# Nanobody variants against inorganic diphosphatase

The target was inorganic diphosphatase.

Target sequence: MSVLVEGVVEWTRGTLDRFVWRGDQVVPYRREAWPAPVNYGCLPGTLNPADQAEVDAVWLGEPLAVGQRVTAVPTGLLTLADGDHKVIFGDLEDHHGGDLLALLAWFPPERGAQLAGPEEAAAWLASLLNSG

Starting nanobody: QVQLVESGGGMVQPGGSLRLSCAASGFTGIILYDSWVRRAPGKGPEWVSDIDDDEGKTWYADSVKGRFTISRDNAKNTLYLQMNSLKPEDTALYYCARLDEVGGIYILHWGQGTQVTVSS

In silico complex, binder last:
């Protein structure tokens, strides 16, 4: 299912200064010890029951600006043992600069990171949007 | 059971060379990429190099281009990293990794790592 989903960038690939979405804007959050391996953010209007926050999102590829709104079809789902899954955007077969591998390596092994395709991403998101 | 076992690490002086090996066994799925990733003390993981399964295309981090060469011997199911002109900043624990796909699920598998120390 090819559904366009809008996200907001909170943490630009390769940077230390992380921001957070507060429902109407991104605001400074904290300085991280390590640069973001990928562009990272959230999907406004969603709720992940695993952590009671907006669903996290990842955009593979070139750095995006903090606060940038991006609308795209999900290409994958990063699943974690604790249920704090991340929706992936960008070409999974494009590993220029090792983005996907860097993302998977970011999580310690006990988090059980696995990556599933666009059908699983769409199904999981639909289960969250329809539960309300 | 899948397994990745690295070897070939050690101490070397700046300007020296090492060849790392990674023996793979037990994989039954589609192999997408084999990779070397390193972790220096106090740092997060740093991608070093990839090689794809299909065409044998290779990619390198800018910090190692021209000095490191990734290769694979499919008959031996073994991944290599030839490291030349080593610098102190190459000191790290080097992991081989394999991204496979089984039934639509992608998993990144890791070895235990092999230590490379470059110091005078």
């Amino acid at each position: 299912m090819s559904v366009l989903v809008e996200g907001v960038v909170e943490w630009t690939r390769g940077t230390l200064d992380r921001f957070v979405w507060r429902g109407d804007q991104v605001v400074p959050y904290r300085r991280e010890a390590w640069p973001a391996p990928v562009n990272y953010g959230c999907l406004p209007g969603t709720l992940n029951p695993a952590d009671q926050a907006e669903v996290d999102a990842v955009w593979l590829g070139e750095p995006l600006a903090v606060g940038q709104r991006v609308t795209a079809v999900p290409t994958g789902l990063l699943t974690l043992a604790d249920g704090d899954h991340k929706v992936i955007f960008g070409d999974l077969e494009d590993h220029h600069g090792g983005d996907l591998l860097a993302l998977l390596a970011w999580f310690p092994p006990e988090r059980g990171a696995q990556l599933a395709g666009p059908e699983e991403a769409a199904a999981w998101l639909a289960s969250l949007l329809n539960s309300g | 059971q899948v397994q990745l076992v690295e070897s070939g690490g050690g101490m070397v002086q700046p300007g020296g060379s090492l060849r790392l090996s990674c023996a793979a066994s037990g994989f039954t799925g589609i192999i997408l990429y084999d990779s070397w990733v390193r972790r220096a003390p106090g740092k997060g993981p740093e991608w070093v190099s990839d090689i794809d399964d299909d065409e044998g295309k290779t990619w390198y981090a800018d910090s190692v281009k021209g000095r490191f060469t990734i290769s694979r011997d499919n008959a031996k199911n073994t991944l290599y990293l030839q490291m030349n002109s080593l610098k102190p900043e190459d000191t790290a624990l080097y992991y081989c990794a394999r991204l496979d796909e089984v039934g639509g699920i992608y998993i990144l598998h890791w070895g235990q790592g092999t230590q490379v120390t470059v110091s005078s």

Every structure described here, and every gain, loss or lack of change, was computed rather than measured.

1. V102S ranked about level with the starting design. This position in the binder's CDR3 had no steady contact with the target as either valine or serine, which probably explains why exchanging a hydrophobic side chain for a small polar one mattered little. Elsewhere, binder Y33 lost its hydrogen bond to the backbone of target E93, at no apparent cost. The edit was not kept.

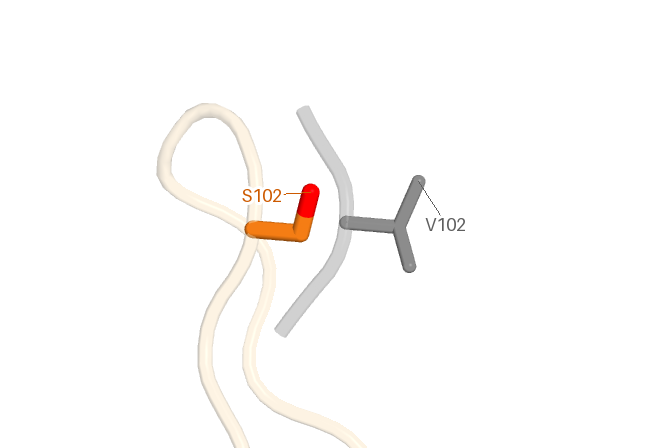
V102S, with the old side chain gray and the new one orange; target residues, blue in close-ups, are too distant to be drawn here. In every panel, a dashed line is a polar contact in that particular model; only those that persist from model to model count as bonds in the text.

2. W59T+L99G was predicted to bind more weakly than the start. In the binder, W59 of CDR2 had rested against target H95, and L99 of CDR3 against target L101. The variant could not be placed reliably on the target, so its contacts were unknown. Both edits removed nonpolar surface from the interface, a plausible cause, but neither was tested alone.

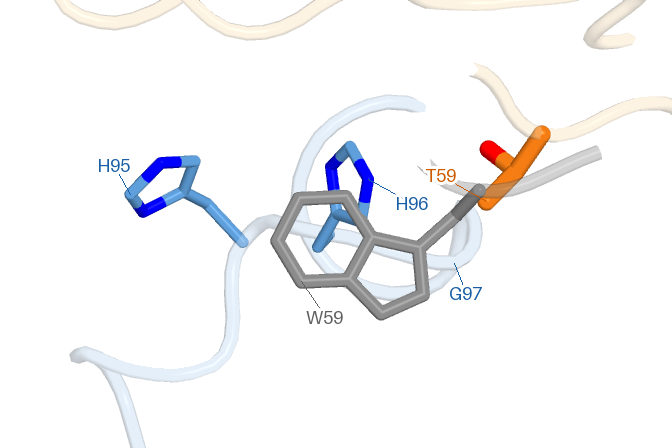
W59T beside target H95, H96 and G97.

3. L32F+Y33W+L99F+Y106F ranked about the same as the start and was set aside. In the binder's CDR1, F32 still touched target E93, while W33 left target E93 and H95 for L100 and L101. Binder F99 moved from target L101 to L92, L100 and L115, and binder W110 gained target L101. Binder F106 lay against target L92 and G117, giving up its packing and backbone hydrogen bond with target L115. The new hydrophobic contacts may only have offset the lost hydrogen bonds.

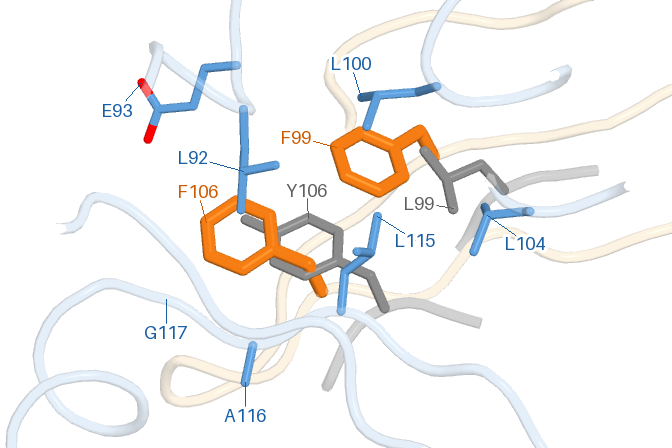
Y106F and L99F among target residues including L92, L100, L115 and G117.

4. S35K+G104E ranked lower than the start. Binder S35, in CDR1, had only grazed target L101, and binder G104, in CDR3, had lain at the edge of target L115, A116 and G117. No dependable model of the new complex emerged. Long, charged side chains may be hard to accommodate where small residues bordered a nonpolar surface, though either edit could have been responsible.

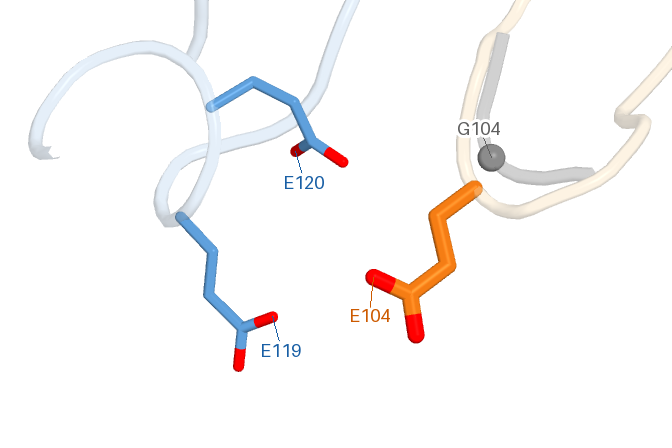
G104E with target E119 and E120.

5. Y106H was expected to be a weaker binder than the start. The CDR3 tyrosine had packed against target L115 and shared a backbone-to-backbone hydrogen bond with it; with histidine, the binder's placement became uncertain. Histidine has the same backbone groups, so the loss suggested that the side chain matters too, perhaps because a more polar ring is a poor neighbor for leucine.

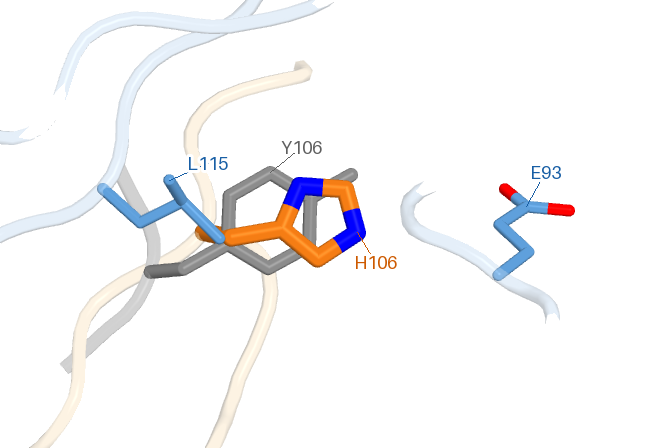
Y106H near target E93 and L115.

6. L32Y+S35D+D50F+L108F ranked lower than the start, which remained the best design so far. Before the edits, binder L32 had touched target E93, binder S35 had skimmed target L101, and binder L108 had sat against target L101 and L104. Binder D50, in CDR2, had hydrogen-bonded to target H95 and touched L101. The variant's binding geometry was unresolved. A phenylalanine side chain cannot replace that hydrogen bond, and the added rings may have crowded the target helix, but the causes could not be separated.

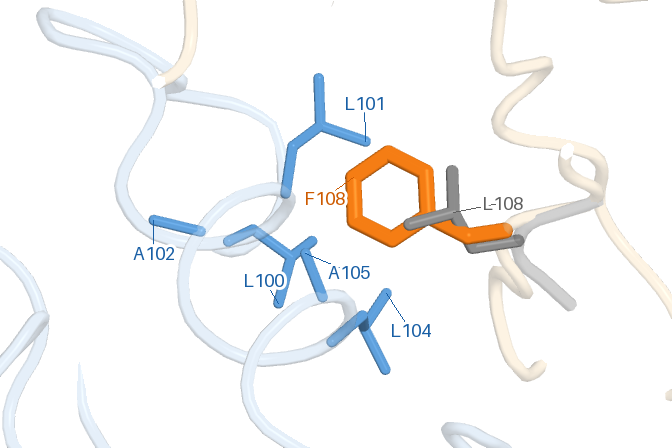
L108F, overlaid on the earlier design's pose, with target L101, L104 and A105.

7. D53Y+D54E+Y106V+I107T was predicted to bind more tightly than the start and became the best design so far. Neither CDR2 position, 53 or 54, had steady target contact before or after. In CDR3, V106 preserved the backbone hydrogen bond to target L115 without the tyrosine's packing, and binder T107 replaced packing on target Q114 with a hydrogen bond. A hydroxyl suits a glutamine amide, so this may have contributed, although it was not isolated. Binder L99 and L108 gained target L100 and A105, respectively. Meanwhile, binder P45 left target A105, and binder Y33 and D50 lost their hydrogen bonds to target E93 and H95.

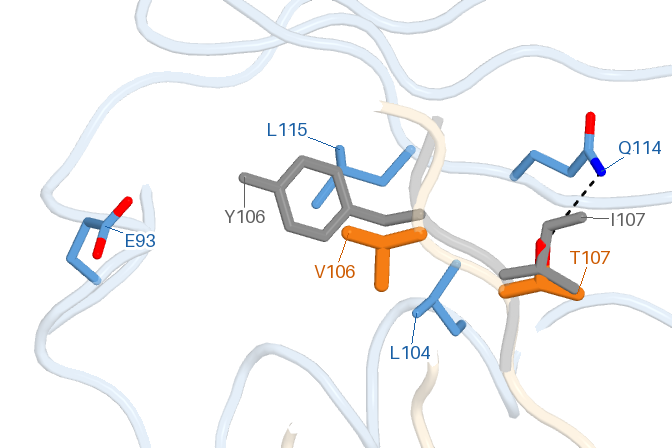
Y106V and I107T with target E93, L104, Q114 and L115.

8. Y53D+I105F ranked higher than design 7 and was carried forward. Binder position 53 returned to aspartate, still without steady contact, showing that the tyrosine there was dispensable. In CDR3, F105 lay against target Q114 and A116, just as isoleucine had. A broad, flat ring may cover this part of the target strand better than a branched chain. That made I105F the likelier contributor, though the edits were tested together.

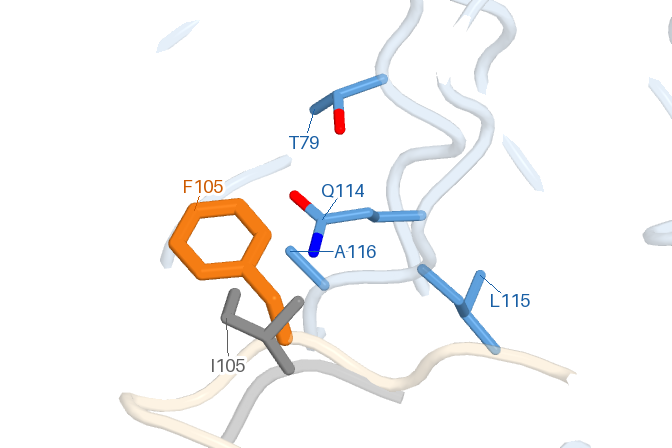
I105F beside target T79, Q114, L115 and A116.

9. F105I+V106L was predicted to bind more weakly than design 8. Binder I105 kept the contacts with target Q114 and A116, and binder L106 both touched target L115 and bonded to its backbone, as valine did in design 8. The unchanged partners did not explain the drop. It was consistent with a preference for the ring at binder position 105, but the longer side chain at 106 could also have mattered.

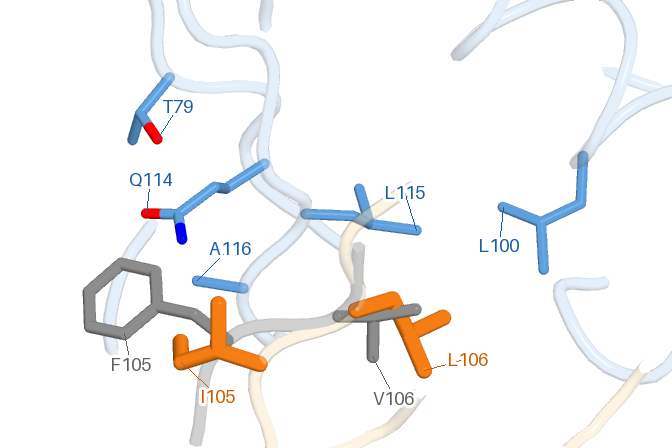
F105I and V106L with target residues including Q114, L115 and A116.

10. D50I+L108I ranked lower than design 8. Binder D50 had by then only brushed target H95, H96 and G97. Its isoleucine replacement settled against target G98 and L101, while the binder's framework W47 lost its contacts with target G97 and G98. Binder I108 retained leucine's partners, target L101, L104 and A105. The new hydrophobic residue at binder position 50 may have displaced useful tryptophan packing, although the altered branching at 108 could not be excluded.

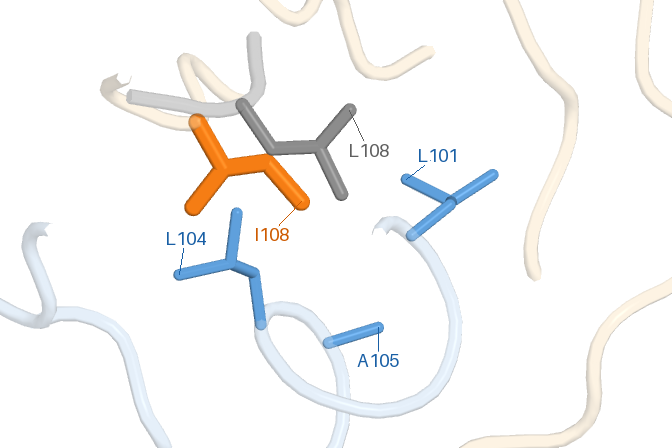
L108I facing target L101, L104 and A105.

11. L108D was predicted to bind far more tightly than design 8 and became the best design so far. The CDR3 leucine had touched target L101, L104 and A105, whereas aspartate touched only L104, and binder A97 now reached target L101. In this design binder D50 also hydrogen-bonded to target H96 and the backbone of G97 and G98. The gain belonged to this single edit, yet its own contacts did not explain it, since a carboxylate is an unlikely partner for leucine. One possibility is that the smaller residue let the binder seat differently against the helix.

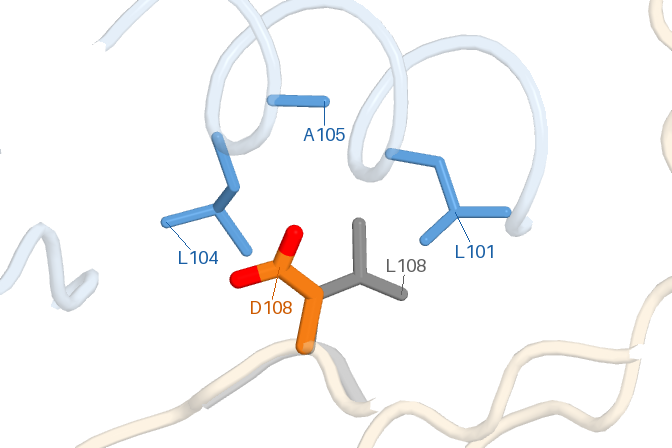
L108D facing target L101, L104 and A105.

12. L99F+V106G ranked far lower than design 11. Binder L99 had nestled against target G97, L100 and L101, and binder V106 had supplied the backbone hydrogen bond to target L115. The variant had no trustworthy placement. Glycine may have made CDR3 too flexible to pair with the target strand, or phenylalanine may have been too bulky. L99F had been tolerated in design 3, but among different neighbors.

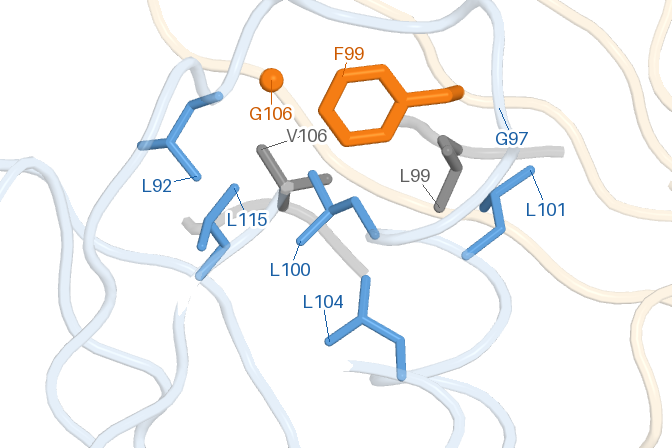
L99F and V106G among target residues including G97, L100, L101 and L115.

13. D50G+T107D was expected to be a much weaker binder than design 11. Binder D50 had hydrogen-bonded to target H96 and to the backbone of G97 and G98 at the start of the helix, where exposed amide groups generally welcome a carboxylate. Binder T107 had bonded to target Q114. The new contacts could not be established. Glycine has no side chain to make those bonds, and aspartate lacks threonine's donor hydroxyl, so either edit could have been costly.

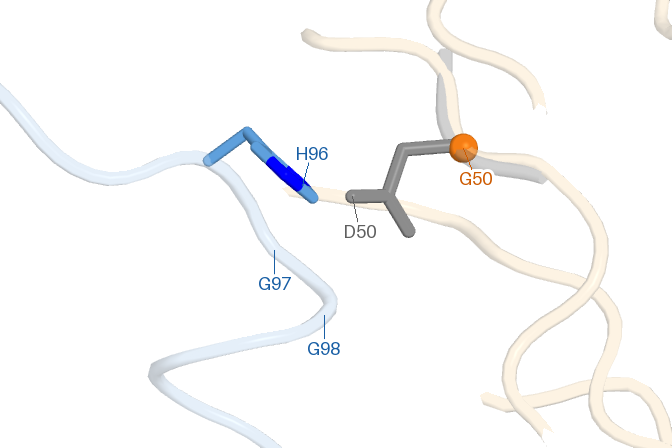
D50G, overlaid on the earlier design's pose, with target H96, G97 and G98.

14. G104Y was predicted to bind far more weakly than design 11. The CDR3 glycine had made only glancing contact with target L115, A116 and G117, and the tyrosine variant could not be positioned with confidence. Glycine may be needed here for its small size or for the backbone angles it permits. Either reading also fitted design 4, which included glutamate at this position.

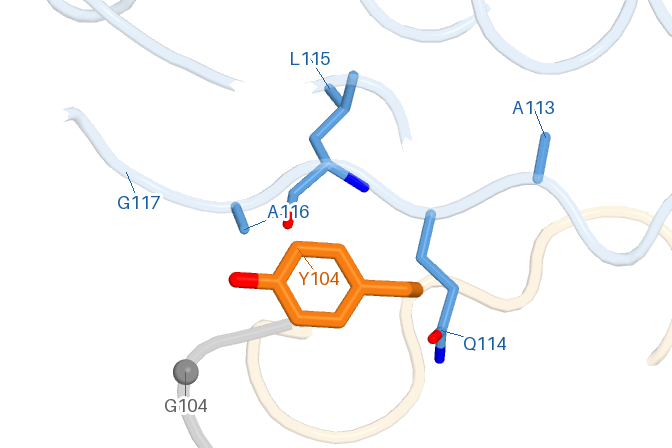
G104Y, overlaid on the earlier design's pose, with target A113 through G117.

15. V102D+F105I+V106L+D108L ranked far lower than design 11. Binder position 102 still had no steady contact. Binder I105 stayed against target Q114 and A116, and binder L106 kept the backbone bond to target L115 while adding packing there. Restored binder L108 touched target A105 as well as L104, but binder A97 and W110 both lost target L101. Reversing L108D probably accounted for part of the drop, and F105I+V106L had already ranked lower in design 9.

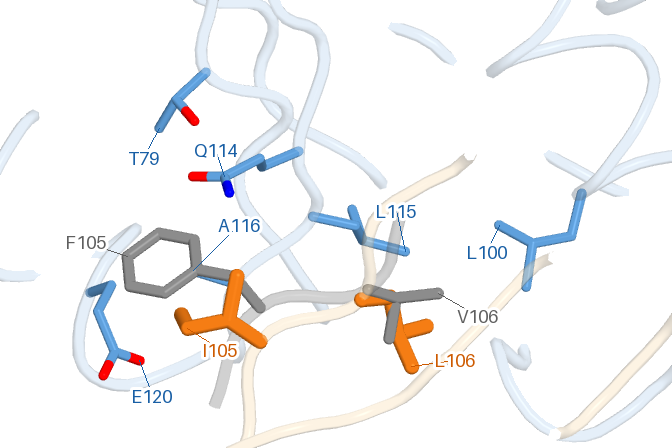
F105I and V106L near target residues including Q114, L115, A116 and E120.

16. Y33E ranked about level with design 11 and was not kept. The CDR1 tyrosine had hydrogen-bonded to the backbone of target H95 and leaned on target H96 and G97, whereas glutamate scarcely reached target H95, H96 and L101. The contacts did not explain this tolerance, which suggested that the tyrosine contributed less than its place in the interface implied.

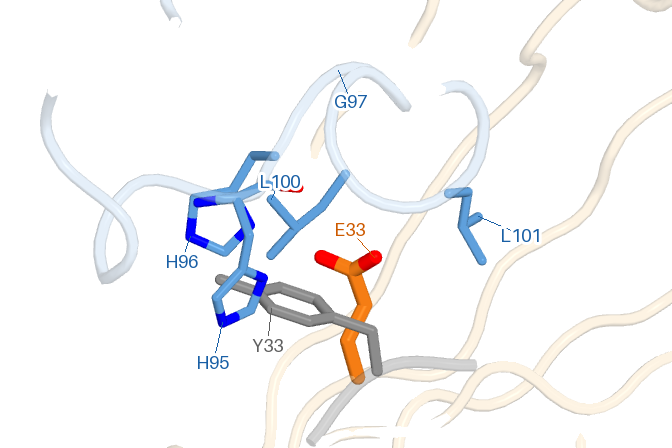
Y33E with target H95, H96, G97, L100 and L101.

17. Y33Q+T107Y was predicted to bind much more weakly than design 11. Binder Q33 hydrogen-bonded to target H95 but lacked the tyrosine's packing on target H96 and G97. Binder Y107 still hydrogen-bonded to target Q114 and now packed against it too, so the contacts gave no clear cause. Because binder position 33 had tolerated glutamate, suspicion fell on the bulky ring at 107, although that edit was never tested alone.

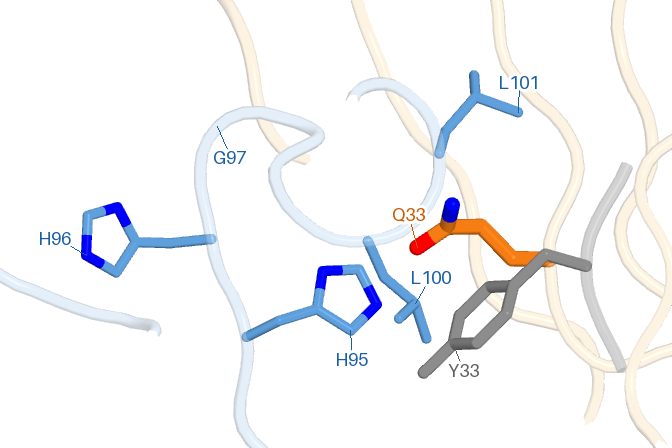
Y33Q with target H95, H96, G97, L100 and L101.

Design 11 was the best overall. It carried D54E+I105F+Y106V+I107T+L108D relative to the start, ranked far higher, and had a confidently predicted interface.

Final sequence: QVQLVESGGGMVQPGGSLRLSCAASGFTGIILYDSWVRRAPGKGPEWVSDIDDEEGKTWYADSVKGRFTISRDNAKNTLYLQMNSLKPEDTALYYCARLDEVGGFVTDHWGQGTQVTVSS

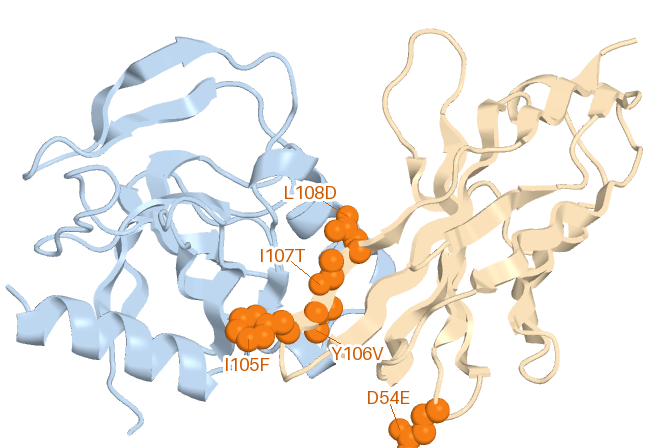
The whole final complex, with the target pale blue, the binder pale orange and side chains that differ from the start as orange spheres.

The predictions favored a binder that engaged both the target strand at Q114 to A116 and the target loop and helix from H95 to L104. Along the strand, the preferred CDR3 had glycine at 104, an aromatic ring at 105 over target Q114 and A116, a compact valine at 106 pairing with the backbone of target L115, and a small hydroxyl side chain at 107 for target Q114. Much of this pattern rested on combined edits.

At the helix, the favored design used binder D50 to bond with target H96 and the backbone of G97 and G98, with binder W47 and W59 packed nearby. Nonpolar binder residues A97, L99 and W110 covered target L101. The clearest single predicted gain came from aspartate in place of leucine at binder position 108, despite its hydrophobic surroundings.

The binder tolerated glutamate at 33 and serine at 102. The predictions argued directly against tyrosine at 104, histidine at 106 and leucine at 108. Less directly, they disfavored designs that replaced binder D50, shrank W59 and L99, put glycine or leucine at 106, or gave 107 a bulky or charged side chain.